Shaping a minibinder against a bacterial tyrosine phosphatase

The target is a bacterial protein-tyrosine-phosphatase, an enzyme that removes phosphate from tyrosine side chains.

Its sequence is: MSQPSVLFVCLGNICRSPLAEAALRARAWEAGVAVTVDSAGTGDWHVGRPPDPRAQAVALANGLDISGYRARQVAAEDFARFGHIFALDPQNLKDLRRIQPARAVAEVGLLMDIVPGRKGTAVIDPYYGDEQDFEQAWADVSSAAEQIVRRFLR

The binding site is mostly loops, which carry the target's Leu11, Gly12, Trp45, His46, Arg49, Asp89, Ile124, Asp125, Tyr127 and Tyr128, while Arg54 and Gln91 sit in helices. The binder is a helical protein of 92 residues.

It starts out as: QREPFASRQDGLDDLQYMRGMSKSYYGRRGRKPLRIFMRIILRVLAGELRTEREIEREYREFDRVLRRAFPDDREKARHFRKALLDLIRRAL

Structure prediction before any mutation:
């Protein structure tokens, strides 16, 4: 029986999707649920770089060290490697659909669709924002991670 | 407060990110303000806009166009203004 697998995808893979990855990993661990988690970006500008220092600060304030994460670009093979791929915003979803293979096994969707009251909404990109924008991004991805764990609990 | 760009190329790379973000957050209505945004940053990076007076004149044009693009969405307009001001600071 293969373990559940989740990929989070945003634009740059340095702010939102690293936080989503960390949030799900932590919530799954707390719940005793095994899951394979990763993140990637639709763009390539930050490939190889660690998460944005502001994202690292928010994760650390919540007890999570993401300094070892490295940005990468989403690729076609990800659609075979992950059972669920969550786009952080509608544009990310559109970009994923463009590269999705015809016979992909991954269920691809908008992350906040799984959070009650948030269907169709984005985790807003905090890149040009301030600390409060990063805290909001963390709150959003944490809520989503909680919903993801609930779907995988027995 | 974010650090100044270490090089002109780092500033140019950040502008590519801004172009991508504009598609997702500002959308079609953001195209005109983005054009002015890009022009301002490119001219600052090139050393063509240096003084507060020069930059302020260009910023006023940006702000006029921005308000017309997002008359009822104060949060988007605020976000766009903040992004421009942050990048100007980092490019100087």

Every structure and effect described here is computed, and no binding was measured. Each trial mutates the parent sequence, meaning the best binder so far, and is compared with it.

Is Lys82Arg tolerated without loss of affinity? Yes, predicted affinity is about unchanged. In the binder's fourth helix, lysine rests against the target's Gly129, while arginine forms salt bridges with Asp130 and Asp133. Exposed charge pairs compete with water, which may be why they add so little. The parent sequence keeps lysine.

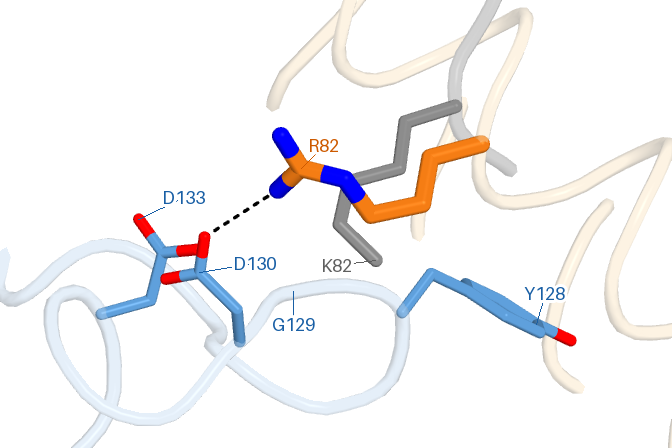
Lys82Arg beside the target's Tyr128, Gly129, Asp130 and Asp133, with the old side chain gray, the new one orange and target residues blue. The close-ups each come from a single predicted structure, whose polar contacts are dashed; some don't hold up in repeat predictions, and the text doesn't count them.

Is Arg2Ser positive, negative or null for affinity? Negative, the prediction suggests. From the binder's opening loop, arginine lies against the target's Arg54, despite their like charges, and against Tyr127, whose backbone it hydrogen bonds. Serine makes no lasting contact, and the binder's Met18 also loses its backbone hydrogen bond to the target's Tyr128. New contacts elsewhere apparently fail to compensate, so arginine stays.

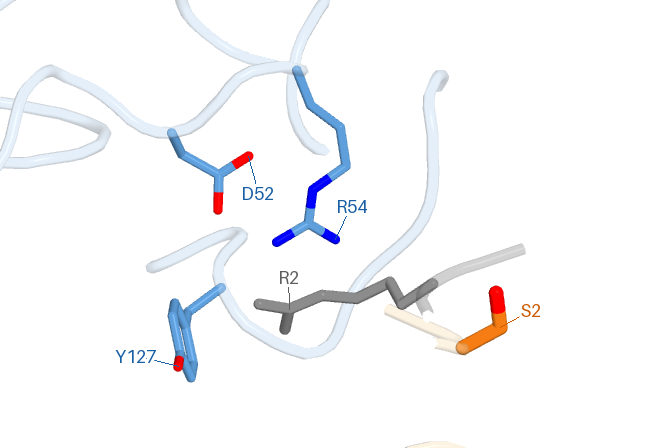
Arg2Ser with the target's Asp52, Arg54 and Tyr127.

Is binding lost with Ala83Ile? No, predicted binding improves. Both side chains reach from the fourth helix to the target's Tyr128, but isoleucine offers the ring more hydrocarbon surface and probably fits it more snugly. This becomes the parent sequence.

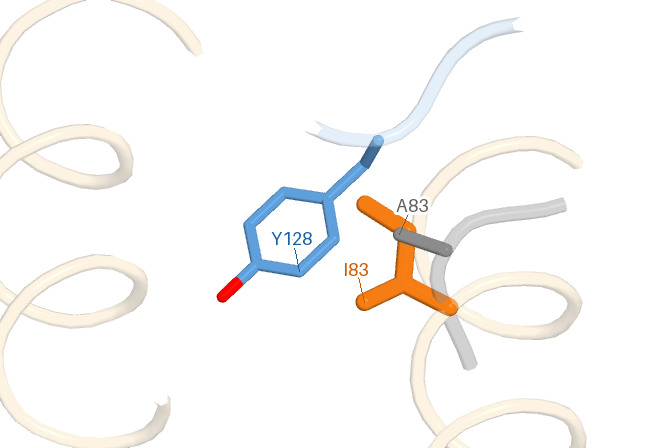
Ala83Ile next to the target's Tyr128.

Can the binder take Tyr17Phe without losing affinity? No, predicted affinity falls sharply. This first-helix tyrosine nestles among the target's Leu11, Trp45, His46, Asp125, Tyr127 and Tyr128, and hydrogen bonds to Asp125. With phenylalanine, no reliable bound arrangement emerges. Only the hydroxyl has been removed, so its bond to the acid is probably central to the interface. Tyrosine stays.

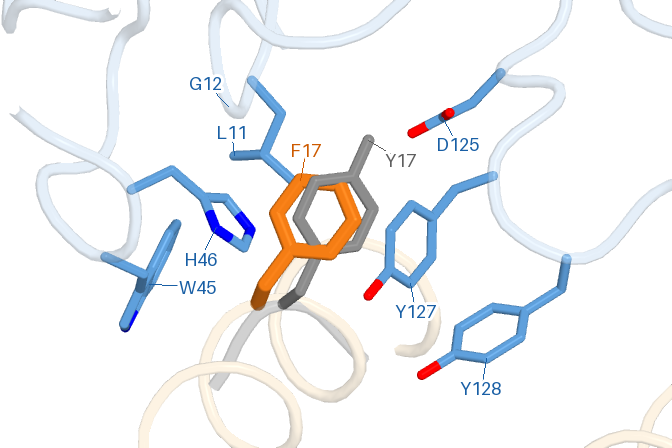
Tyr17Phe among the target's Leu11, Gly12, Trp45, His46, Asp125, Tyr127 and Tyr128.

How does Gly20Val rate for affinity? Most likely negative, going by the model. In the first helix, glycine only grazes the target's Leu11, whereas valine presses on Leu11 and Trp45. The salt bridge from the binder's Asp13 to the target's Arg49 disappears, however. A branched side chain may crowd this close approach, and the mutation is dropped.

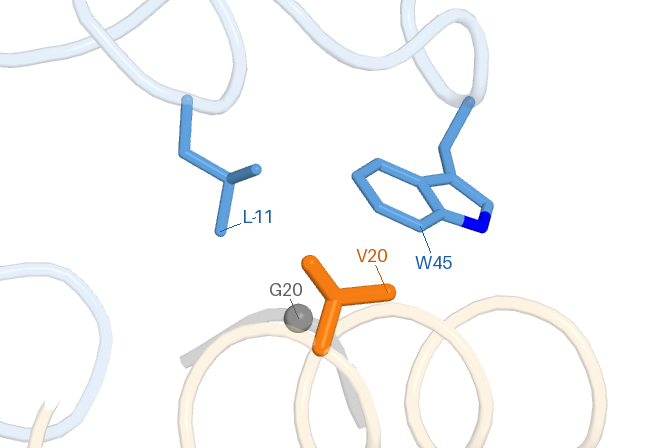
Gly20Val facing the target's Leu11 and Trp45.

Does Met21Tyr cost any binding? No, the model predicts a gain. In the current parent sequence, this first-helix methionine contacts the target's Tyr128, and tyrosine lies against Asp125 as well. A broad ring with a polar tip plausibly suits this mixed aromatic and acidic surface. Although the binder's Ser24 stops leaning on the target's Gln91, the mutation is carried forward.

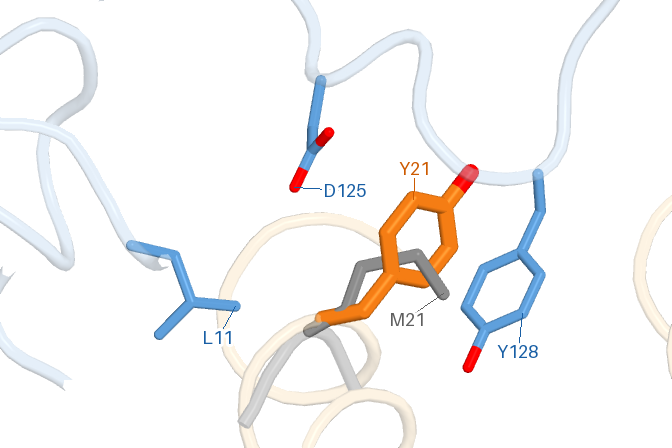
Met21Tyr with the target's Leu11, Asp125 and Tyr128.

Is Ala77Arg tolerated? Yes, with computed affinity much the same. Neither residue at this fourth-helix position keeps in contact with the target. The binder's Ser24 loses a hydrogen bond to the target's Asp89 at no evident cost. The parent sequence is unchanged.

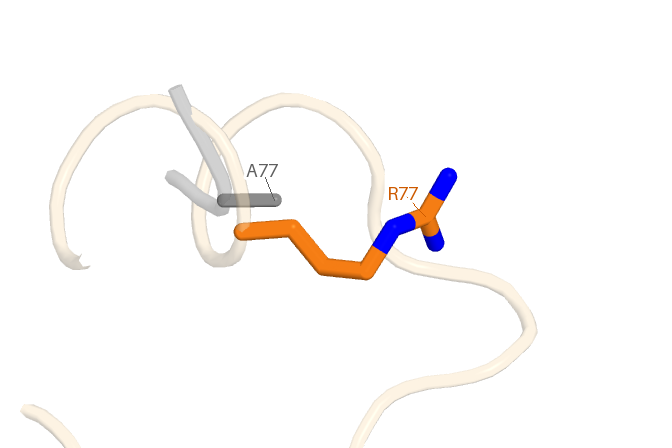
Ala77Arg, with no target residue near enough to be drawn.

Would Asp14Glu/Met18Phe/Lys23Glu/Ser24Arg be positive, negative or null for affinity? Strongly negative, by prediction. All lie in the first helix. Glu14 retains aspartate's hydrogen bonds to the target's Tyr127 and Tyr128, but loses the packing and backbone bond with Tyr128. Phe18 still touches that tyrosine, though without the backbone bond Met18 made. Glu23 barely reaches the target's Gln91, where lysine had rested, and Arg24 trades serine's bond to Asp89 for packing against Asp89 and Gln91.

The binder's Tyr17 also stops packing against the target's Asp125. The helix may be seated less well, but no single mutation can be blamed, and none is kept.

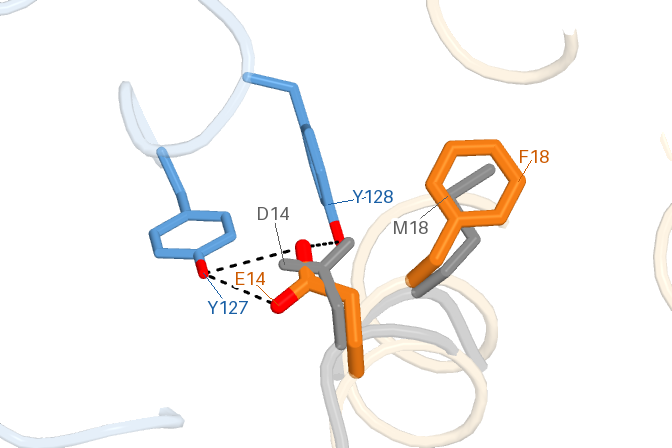
Asp14Glu and Met18Phe beside the target's Tyr127 and Tyr128.

Is binding lost with Met18Ile? Yes, predicted binding declines. Like methionine, isoleucine lies against the target's Tyr128 and bonds to it through the backbone. Elsewhere, the binder's Lys23 comes near the target's like-charged Arg98 and Ser24 loses its bond to Asp89, while new hydrogen bonds to the target's backbone appear. These mixed changes give no clear explanation, though branching near the backbone may fit poorly here. Methionine remains.

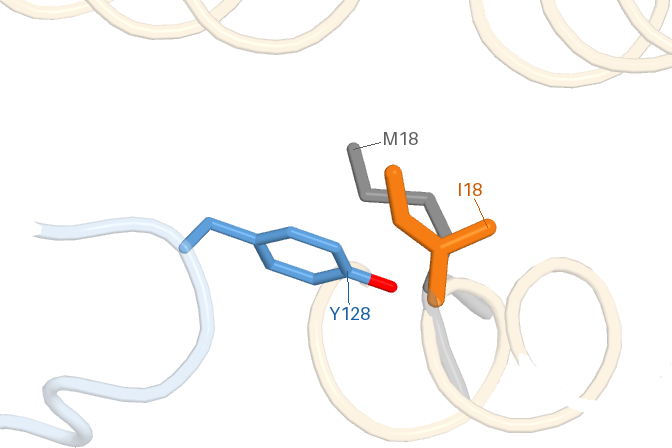
Met18Ile against the target's Tyr128.

Does affinity survive Asp86Glu? Yes, it is predicted to hold about level. The mutation lengthens an acid in the fourth helix, and neither version steadily touches the target. The parent sequence keeps aspartate.

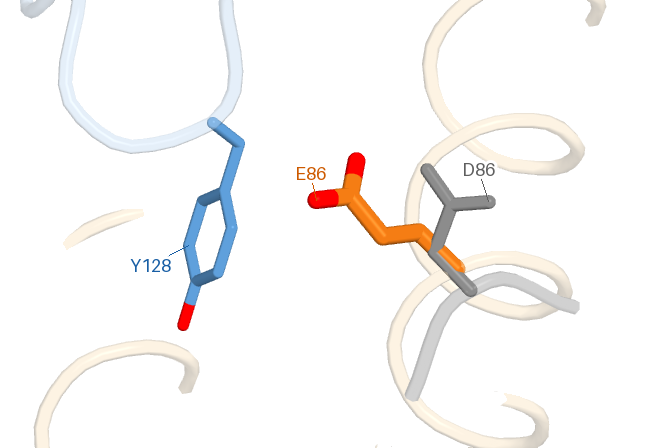
Asp86Glu near the target's Tyr128.

Which way does Met18Arg move affinity? Far downward, according to the model. Methionine lies against the target's Tyr128, but with arginine the binder finds no dependable placement. Burying a charge in this largely nonpolar contact is probably costly. The mutation is discarded.

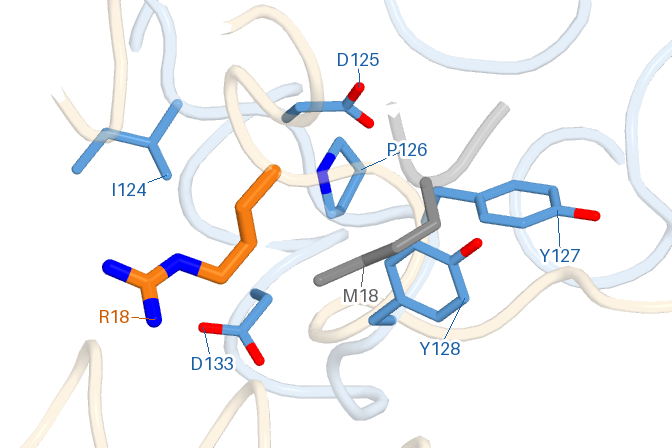
Met18Arg, laid onto the earlier design's pose, with the target's Ile124, Asp125, Pro126, Tyr127, Tyr128 and Asp133.

Does binding suffer with Asp13Phe/Tyr17Met/Met18Trp/Leu87Arg? Yes, the predicted loss is large. In the parent sequence, Asp13 skims the target's Trp45 and Arg49, Tyr17 bonds to Asp125, and both Met18 and the fourth helix's Leu87 lie against Tyr128. The variant yields no trustworthy complex. Losing Tyr17's hydroxyl could be enough, given Tyr17Phe, but the effects cannot be separated. The parent sequence stands.

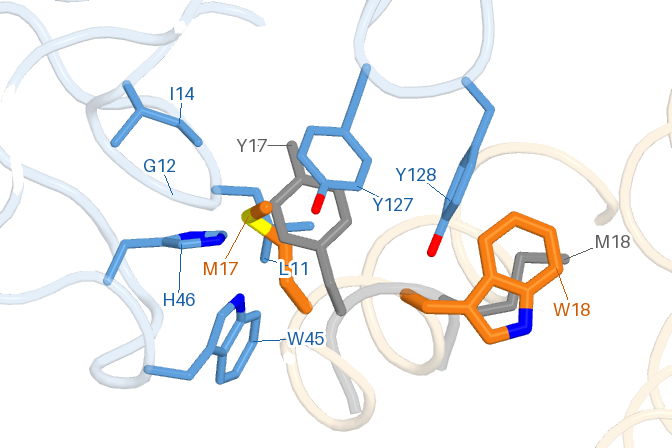
Tyr17Met and Met18Trp, laid onto the earlier design's pose, with the target's Leu11, Gly12, Ile14, Trp45, His46, Tyr127 and Tyr128.

Is Met18Phe/Tyr26Phe/Met38Phe/Leu87Met tolerated without loss of affinity? Yes, and predicted affinity even improves. Phe18 and Met87 maintain their predecessors' contacts with the target's Tyr128, including the backbone bond from position 18. Positions 26 and 38, in the first and second helices, have no lasting target contact before or after. The binder's His79 now also meets the target's Tyr128, while Arg2 stops resting on Arg54.

A better enclosure of Tyr128 is a plausible reason, but the credit belongs to the set, especially as Met18Phe also appeared in a losing combination. All four mutations enter the parent sequence.

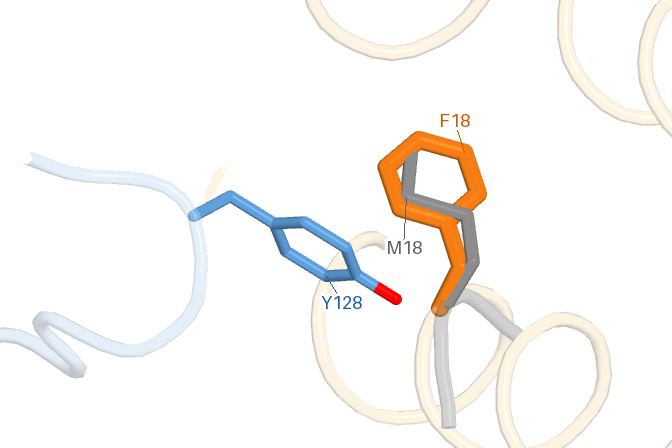
Met18Phe beside the target's Tyr128.

Is Ile83Leu positive, negative or null for affinity? Negative, in the prediction. Leucine still touches the target's Tyr128, but the binder's His79 no longer does, and the salt bridge from its Asp10 to the target's Arg49 goes too. Isoleucine has now beaten both alanine and its own isomer, suggesting that shape matters along with size. It stays.

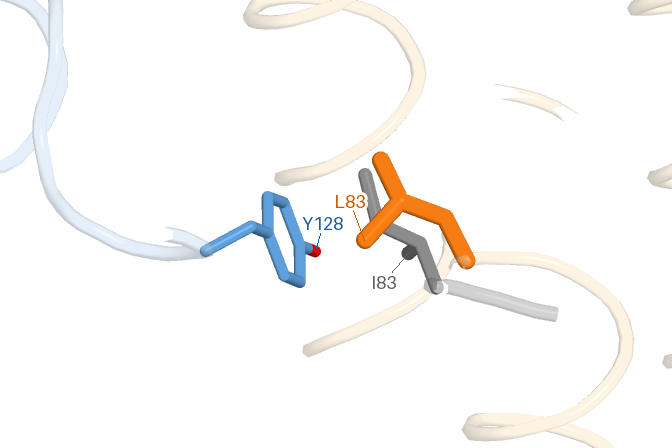
Ile83Leu next to the target's Tyr128.

Is binding lost with Phe18Trp? Yes, modelled binding drops steeply. Tryptophan preserves both the packing and the backbone bond with the target's Tyr128, and the binder's Asp14 gains contact with that ring, so the contacts do not explain the drop. The indole may simply be too bulky. Phenylalanine is retained.

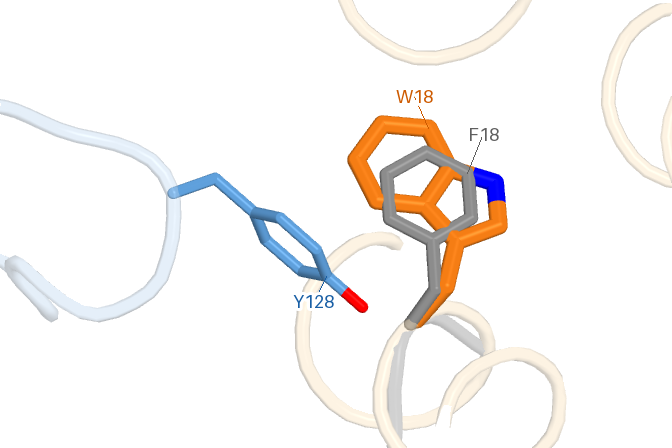
Phe18Trp against the target's Tyr128.

Can Tyr21Ser be made without losing affinity? No, the expected loss is large. Serine hydrogen bonds to the target's Asp125 but gives up tyrosine's packing against Asp125 and Tyr128. The binder's Asp10 salt bridge and His79 contact also vanish, while a few contacts form elsewhere. Since tyrosine also beat methionine, covering this surface seems to matter more than a hydrogen bond. Tyrosine stays.

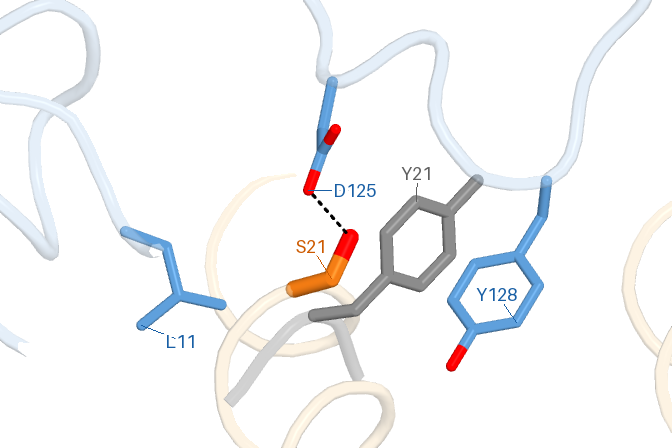
Tyr21Ser with the target's Leu11, Asp125 and Tyr128.

How does Asp14Leu rate for affinity? Heavily negative, the model suggests. Aspartate hydrogen bonds to the target's Tyr127 and Tyr128, whereas leucine merely rests on Tyr127. The binder's Phe18 also loses its backbone bond to Tyr128, and Met87 loses touch with it. The acid probably holds these tyrosines in register with the binder, and it is kept.

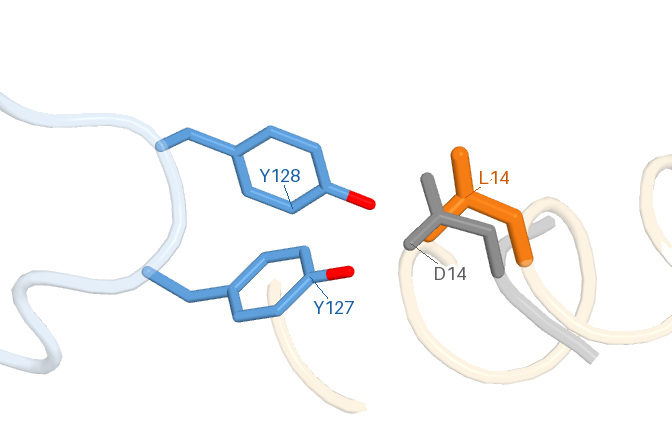
Asp14Leu beside the target's Tyr127 and Tyr128.

The best design overall carries Met18Phe/Met21Tyr/Tyr26Phe/Met38Phe/Ala83Ile/Leu87Met. It is predicted to bind far better than the starting design, with a confidently modelled interface.

Its sequence is: QREPFASRQDGLDDLQYFRGYSKSYFGRRGRKPLRIFFRIILRVLAGELRTEREIEREYREFDRVLRRAFPDDREKARHFRKILLDMIRRAL

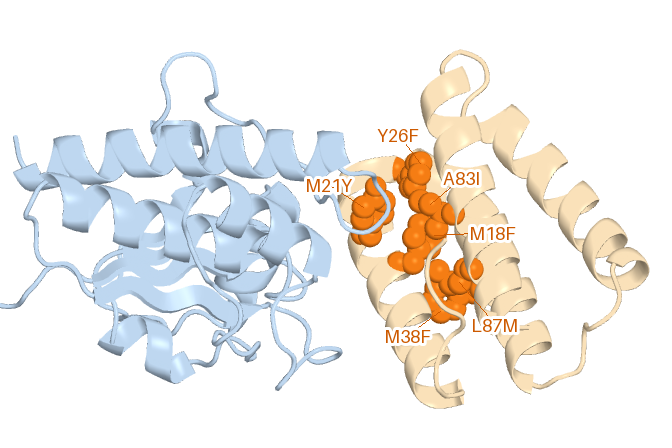
The final complex, with the target pale blue, the binder pale orange and side chains that differ from the start as orange spheres.

For this target, the predictions favor a first helix with precise polar anchors: Tyr17, with its hydroxyl intact, bonded to the target's Asp125, and Asp14 bonded to the target's Tyr127 and Tyr128. They also favor surrounding Tyr128 with well-fitted side chains. That means a broad ring at binder position 21, isoleucine at 83, and phenylalanine or methionine at 18, with Met87 and His79 completing the enclosure. Glycine is preferred to valine at 20, and arginine to serine at 2.

The same predictions argue against isoleucine, arginine or tryptophan at binder position 18, a small residue at 21, and a nonpolar replacement at 14. Added salt bridges at 82, and the changes away from the interface at 77 and 86, bring no clear computed benefit.